User: What surface does this minibinder cover on its target, an HTH araC/xylS-type domain-containing protein from Hydrocarboniphaga effusa?

Target: MNRLDGDPGASVAASRRASGTSLRMLEARAFIEAHFTHPITPTRIARHVGLATPLLNREFQRAFGESPRQVLMNCRMRAAHDRLADGTPTTEVALQVGYHSDRTFAADYRKWLSAAQ

Starting binder: MYEGYSEKELLEEIDRVGDEVRRLAAKYGSRLKEDVDEEVKDVKRNIEEAKGMSRSDRRELLENLLDDAEWLRRNLA

The predicted pose of the binder on its target:
Amino acid sequence: MNRLDGDPGASVAASRRASGTSLRMLEARAFIEAHFTHPITPTRIARHVGLATPLLNREFQRAFGESPRQVLMNCRMRAAHDRLADGTPTTEVALQVGYHSDRTFAADYRKWLSAAQ
Amino acid sequence: MYEGYSEKELLEEIDRVGDEVRRLAAKYGSRLKEDVDEEVKDVKRNIEEAKGMSRSDRRELLENLLDDAEWLRRNLA
Repeated sequence: MNRLDGDPGASVAASRRASGTSLRMLEARAFIEAHFTHPITPTRIARHVGLATPLLNREFQRAFGESPRQVLMNCRMRAAHDRLADGTPTTEVALQVGYHSDRTFAADYRKWLSAAQ
Repeated sequence: MYEGYSEKELLEEIDRVGDEVRRLAAKYGSRLKEDVDEEVKDVKRNIEEAKGMSRSDRRELLENLLDDAEWLRRNLA
């Protein structure tokens, strides 16, 4: 009996590999969500979960459909969006989400809004 | 985004921008400077380990490291 394509054995092997990666990827995502206001980068995230940065990038994309950099930016911009909607002044919001430059914040926020359309 | 850069040019730019980021971070106090210094150490470690990577994986890493460094520089400028 050939069990290569679509068989249970191949599916189990894929599940075991994906599950192990998913645990580190869940930890990586949690780290981003907890620390997005700090100057973290994919390299710092990879170190946190004990992976080389290219492996983090590829496995994170596979697990979530987004890169670590994309998730980090989305966390910052969603939080910024909510705070702006609550009437918090732009300069204060920028600092709250990890920006020290109003110009850079405005550029990134505008780009994020355009991509959300 | 870094089309036309050689690997050597990417490495030189990562180093140059990293030095500028560290200098800029110092303006904001010791906590931010410590975070940036730790990131620079992580970057250097990844570059050393990248010597064992495929050429395409290494290229992707270097481009991402430079992009991250440039974002930090813009944000701290």

Model: Mainly through its second and third helices, it covers the target's Pro39 and Thr41, a helical stretch bearing Arg44, Arg47, Arg58 and Arg69, and the loop around His100. All structures and binding effects here are computed, not measured in a laboratory.

User: Binder Leu32 rests on target Pro39, Glu39 hydrogen-bonds to target Thr41, and Asp68 pairs with target Arg69. What do p.Leu32Met, p.Glu39Asp and p.Asp68Lys do?

Model: Together they are expected to hurt. No reliable pose emerges, though lysine could plausibly repel that arginine.

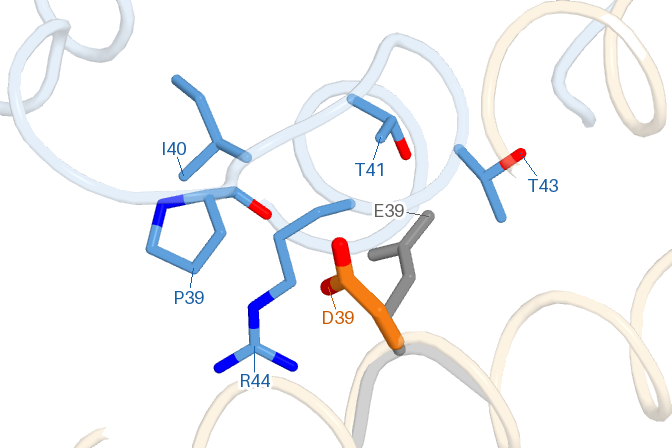
Binder p.Glu39Asp, overlaid on the earlier pose near target Thr41 and Arg44, with the old side chain gray, the new orange and target residues blue. The close-ups each come from a single predicted structure, whose polar contacts are dashed; the discussion ignores those that don't recur across predictions.

User: Binder Asp42 pairs with target Arg44 and Arg47, while Arg74 makes a backbone hydrogen bond with target Thr104. What about p.Asp42Tyr with p.Arg74Lys?

Model: Predicted affinity is about unchanged, so the start remains the running best. The pose is too uncertain to interpret.

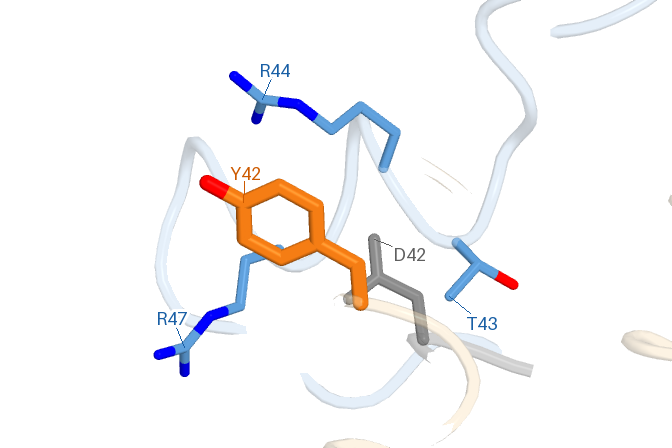
Binder p.Asp42Tyr beside target Arg44 and Arg47.

User: And p.Asp42Phe, p.Asp68Tyr and p.Leu72Met? Both aspartates pair with target arginines, and the leucine contacts target Pro39.

Model: This variant is a poorer predicted binder, with no dependable pose. Removing both acids may cost it attraction to this basic surface.

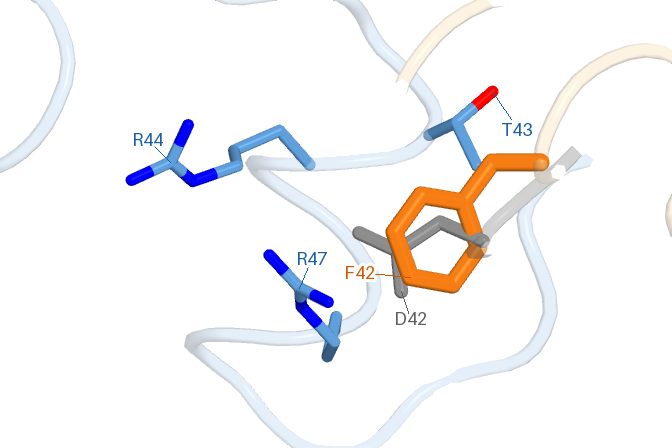
Binder p.Asp42Phe beside target Arg44 and Arg47.

User: Binder Trp71 lies against target Arg76 and Tyr99 and hydrogen-bonds to target Asp108. Binder Asn75 bonds to the backbone around target His100. How do p.Trp71Phe and p.Asn75Tyr fare?

Model: They are expected to make little difference and are not kept. The phenylalanine meets target Arg69 and Leu72, while the tyrosine takes over target Arg76 and Tyr99, perhaps an even trade.

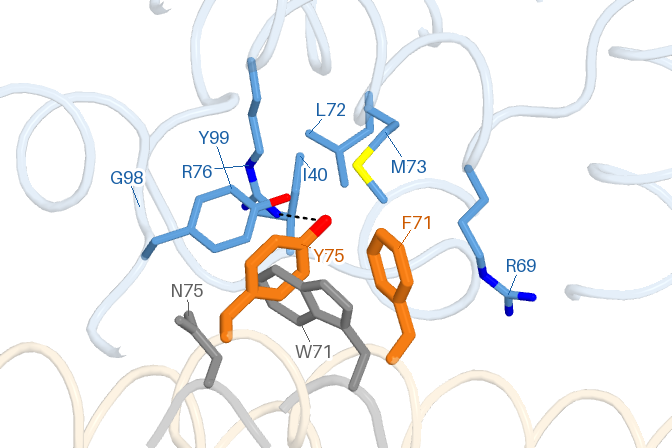
Binder p.Trp71Phe and p.Asn75Tyr near target Arg69, Arg76 and Tyr99.

User: What about p.Asn75Lys alone, at that same loop contact?

Model: Predicted affinity holds roughly level, and the start stays. The lysine finds no lasting partner, but the binder sits differently, obscuring the asparagine's worth.

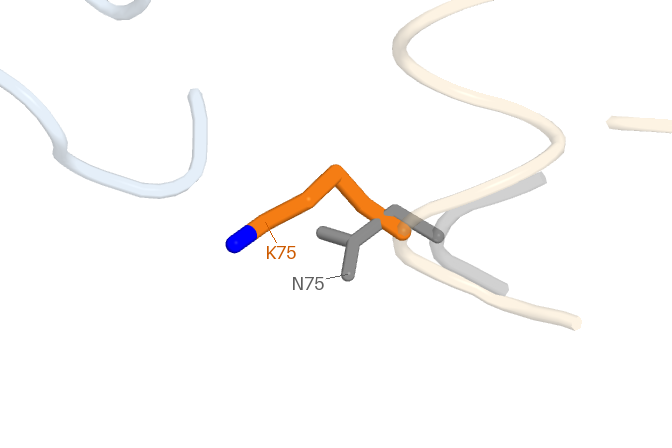
Binder p.Asn75Lys, with the old binder overlaid on the new pose.

User: Binder Glu38 pairs with target Arg47, and Trp71 touches target Arg76, Tyr99 and Asp108. What follows from p.Glu38Ala with p.Trp71Arg?

Model: The pair is predicted to destabilize the complex. No trustworthy pose appears, but added positive charge may suit these arginines poorly.

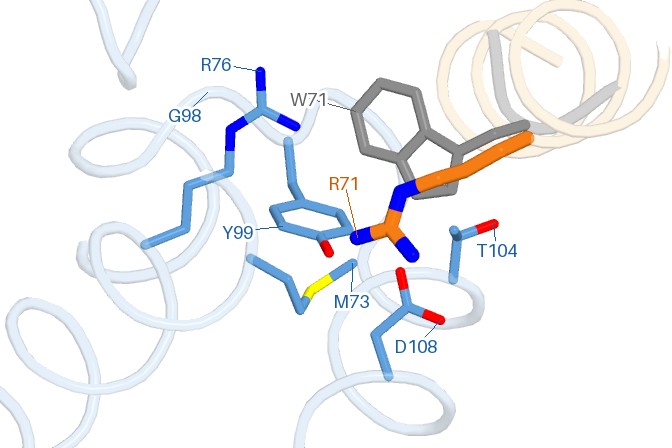
Binder p.Trp71Arg, overlaid on the earlier pose near target Arg76, Tyr99 and Asp108.

User: And p.Trp71Glu alone, replacing that same ring?

Model: Predicted affinity increases greatly, making this the running best. The glutamate's own contacts don't explain it, since it sits near the like-charged target Asp108. Elsewhere, binder Val36, Glu60 and Asp68 gain contacts with target Pro39, Pro54 and Thr43 respectively, so the helices may settle better.

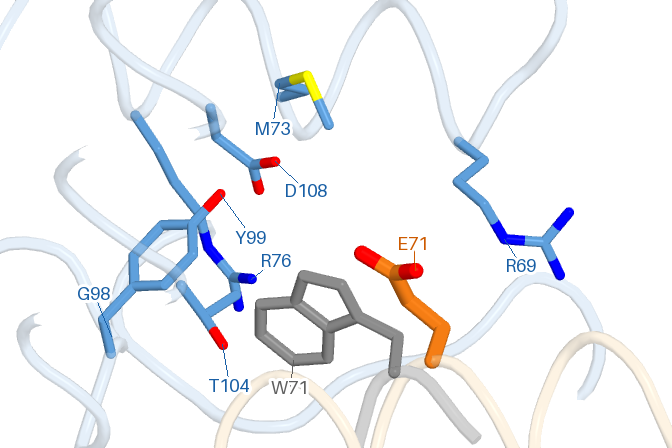
Binder p.Trp71Glu near target Arg69, Arg76 and Asp108.

User: Binder Glu39 now engages target Thr41 and Arg44, and Leu72 covers target Pro39 and Thr41. What of p.Glu39Val with p.Leu72Met?

Model: They are expected to reduce affinity. Both new side chains only graze the target, and binder Asp68 loses its bonds to target Thr43. The lost salt bridge to target Arg44 and looser packing could both contribute.

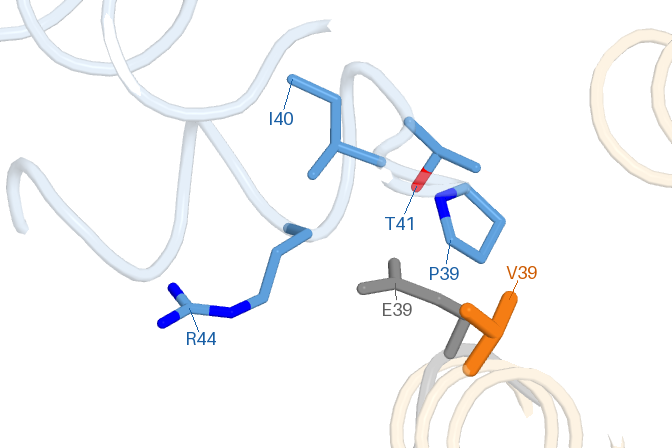
Binder p.Glu39Val near target Pro39, Thr41 and Arg44.

User: Binder Asp35 touches target Pro39, and Asp42 pairs with target Arg47. How about p.Asp35Glu and p.Asp42Glu?

Model: This better predicted binder becomes the running best. Binder Glu35 hydrogen-bonds to target His38, while Glu42 keeps the salt bridge and also reaches target Thr43. An extra methylene probably adds reach without sacrificing charge, though neither change is isolated.

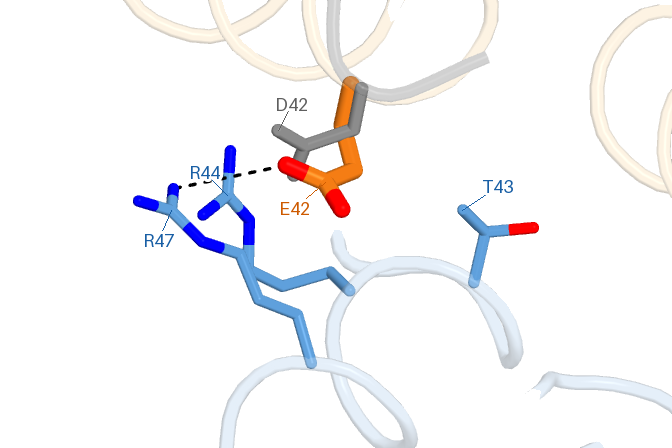
Binder p.Asp42Glu beside target Thr43 and Arg47.

User: Binder Leu32 contacts target Pro39 and His100, Asn46 brushes target Thr43 and Thr53, and Leu76 rests on target His100. What do p.Leu32Val, p.Asn46Gln and p.Leu76Ile do?

Model: They are predicted to stabilize the complex, and all carry forward. Binder Gln46 hydrogen-bonds to target Thr53 and the backbone of target Thr43. Binder Val32 keeps only target His100, and Ile76 makes scant contact. The longer amide is a plausible but unproven source of the gain.

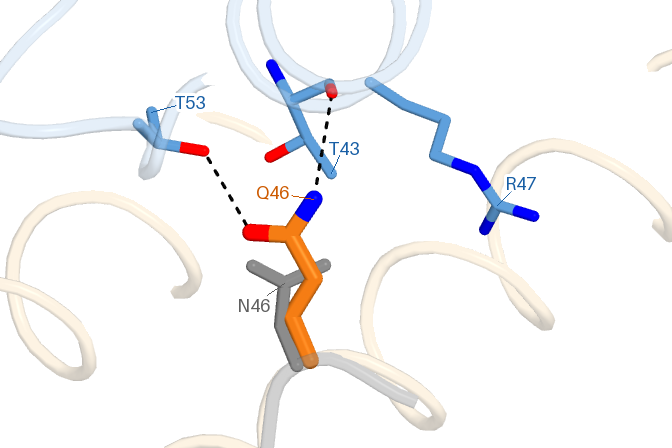
Binder p.Asn46Gln near target Thr43 and Thr53.

User: Binder Glu39 and Glu42 pair with target Arg44 and Arg47 respectively, and Glu71 lies against target Arg69. What about p.Glu39Met, p.Glu42Ile and p.Glu71Val?

Model: Predicted affinity decreases sharply. Each replacement still touches its arginine, but the salt bridges vanish, suggesting that nonpolar contact cannot replace complementary charge here.

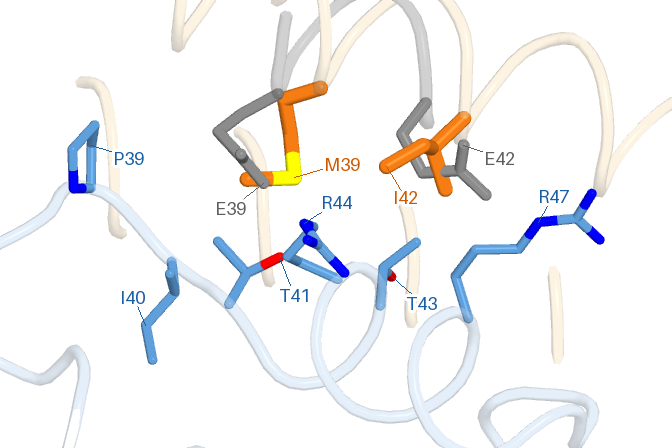
Binder p.Glu39Met and p.Glu42Ile beside target Arg44 and Arg47.

User: Binder Val32 contacts target His100, and Asp67 skims target Arg69. What happens with p.Val32Leu and p.Asp67Ser?

Model: They are expected to enhance affinity, giving a new running best. The restored leucine still touches target His100, while the serine hydrogen-bonds to target Arg69. Those bonds may help, as may leucine's greater preference for helices.

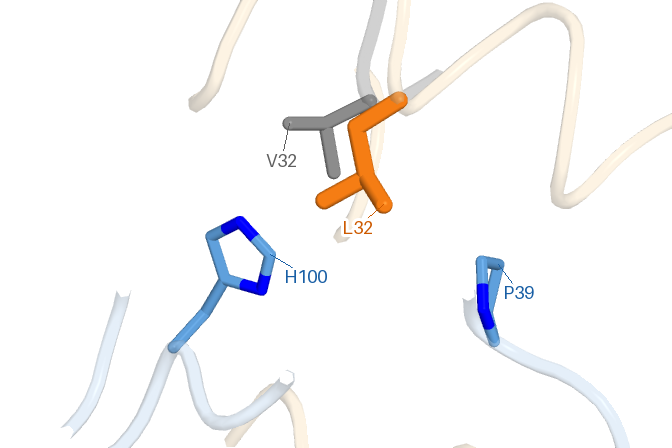
Binder p.Val32Leu near target Pro39 and His100.

User: What does p.Glu39His do, where the glutamate pairs with target Arg44?

Model: It is expected to hurt. The histidine bonds to target Thr41 and touches target Thr43, but leaves the arginine. Every variant replacing this glutamate has a poorer prediction, suggesting that its charge and length both matter.

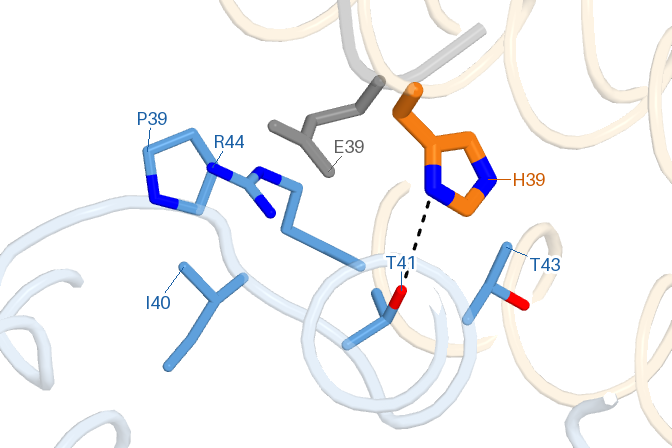
Binder p.Glu39His near target Thr41, Thr43 and Arg44.

User: Binder Glu49 pairs with target Arg47, Leu65 rests on target Thr43, and Glu71 touches target Arg69. And p.Glu49Arg, p.Leu65Asp and p.Glu71Val?

Model: The result is a poorer predicted binder. The valine still touches target Arg69, the aspartate bonds to target Thr43, and the new arginine faces target Arg47. Repulsion and lost nonpolar packing are both candidate causes.

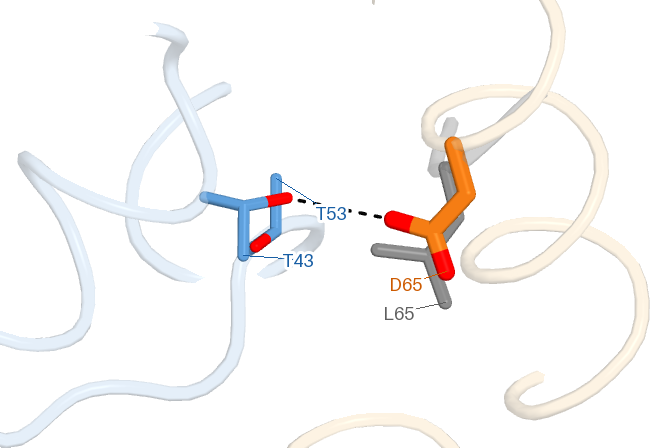
Binder p.Leu65Asp near target Thr43 and Thr53.

User: How does p.Glu49Arg fare with p.Ser67Ala, given their respective contacts with target Arg47 and Arg69?

Model: Predicted affinity decreases. The new arginine has no stable partner, the alanine hardly reaches target Arg69, and binder Gln46 loses its hydrogen bonds. The lost polar contacts probably share responsibility.

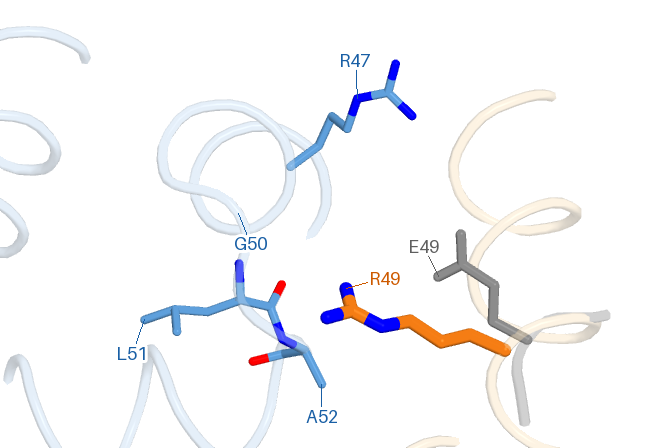
Binder p.Glu49Arg near target Arg47.

User: What about p.Leu65Ile, where the leucine sits against target Thr43?

Model: It is predicted to destabilize the complex severely. The isoleucine scarcely meets that threonine, and contacts from binder Asn64 to target Asn57 and binder Leu72 to target Thr41 disappear. Leucine's shape seems important, since branching nearer the backbone may disturb how the helix sits.

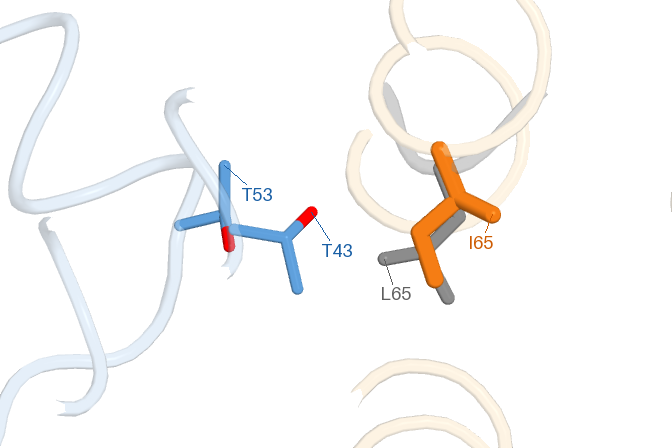
Binder p.Leu65Ile near target Thr43 and Thr53.

User: Which design is best overall?

Model: It carries p.Asp35Glu, p.Asp42Glu, p.Asn46Gln, p.Asp67Ser, p.Trp71Glu and p.Leu76Ile. It is a far better predicted binder than the start, with a confidently modelled interface.

Final binder: MYEGYSEKELLEEIDRVGDEVRRLAAKYGSRLKEEVDEEVKEVKRQIEEAKGMSRSDRRELLENLLSDAEELRRNIA

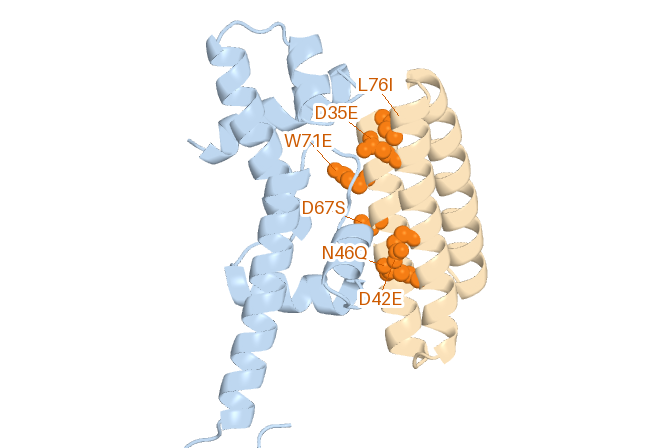
The final complex, with the target pale blue, the binder pale orange and side chains differing from the start as orange spheres.

User: What does this target want from a binder?

Model: The predictions favor acids facing its arginines: binder Glu39 at target Arg44, Glu42 and Glu49 at target Arg47, and Asp68 at target Arg69. They also favor hydrogen bonds from binder Glu35 to target His38, Gln46 to target Thr43 and Thr53, and Ser67 to target Arg69. Nonpolar contact comes from binder Leu65 on target Thr43, Leu72 on target Pro39 and Thr41, and Leu32 on target His100.

Single changes give the clearest support, for binder Glu39, Leu65 and Glu71, while the other preferences rest on combined changes. The predictions argue against tryptophan at binder position 71, isoleucine at 65, and nonpolar or positive replacements for the acids facing the target's arginines.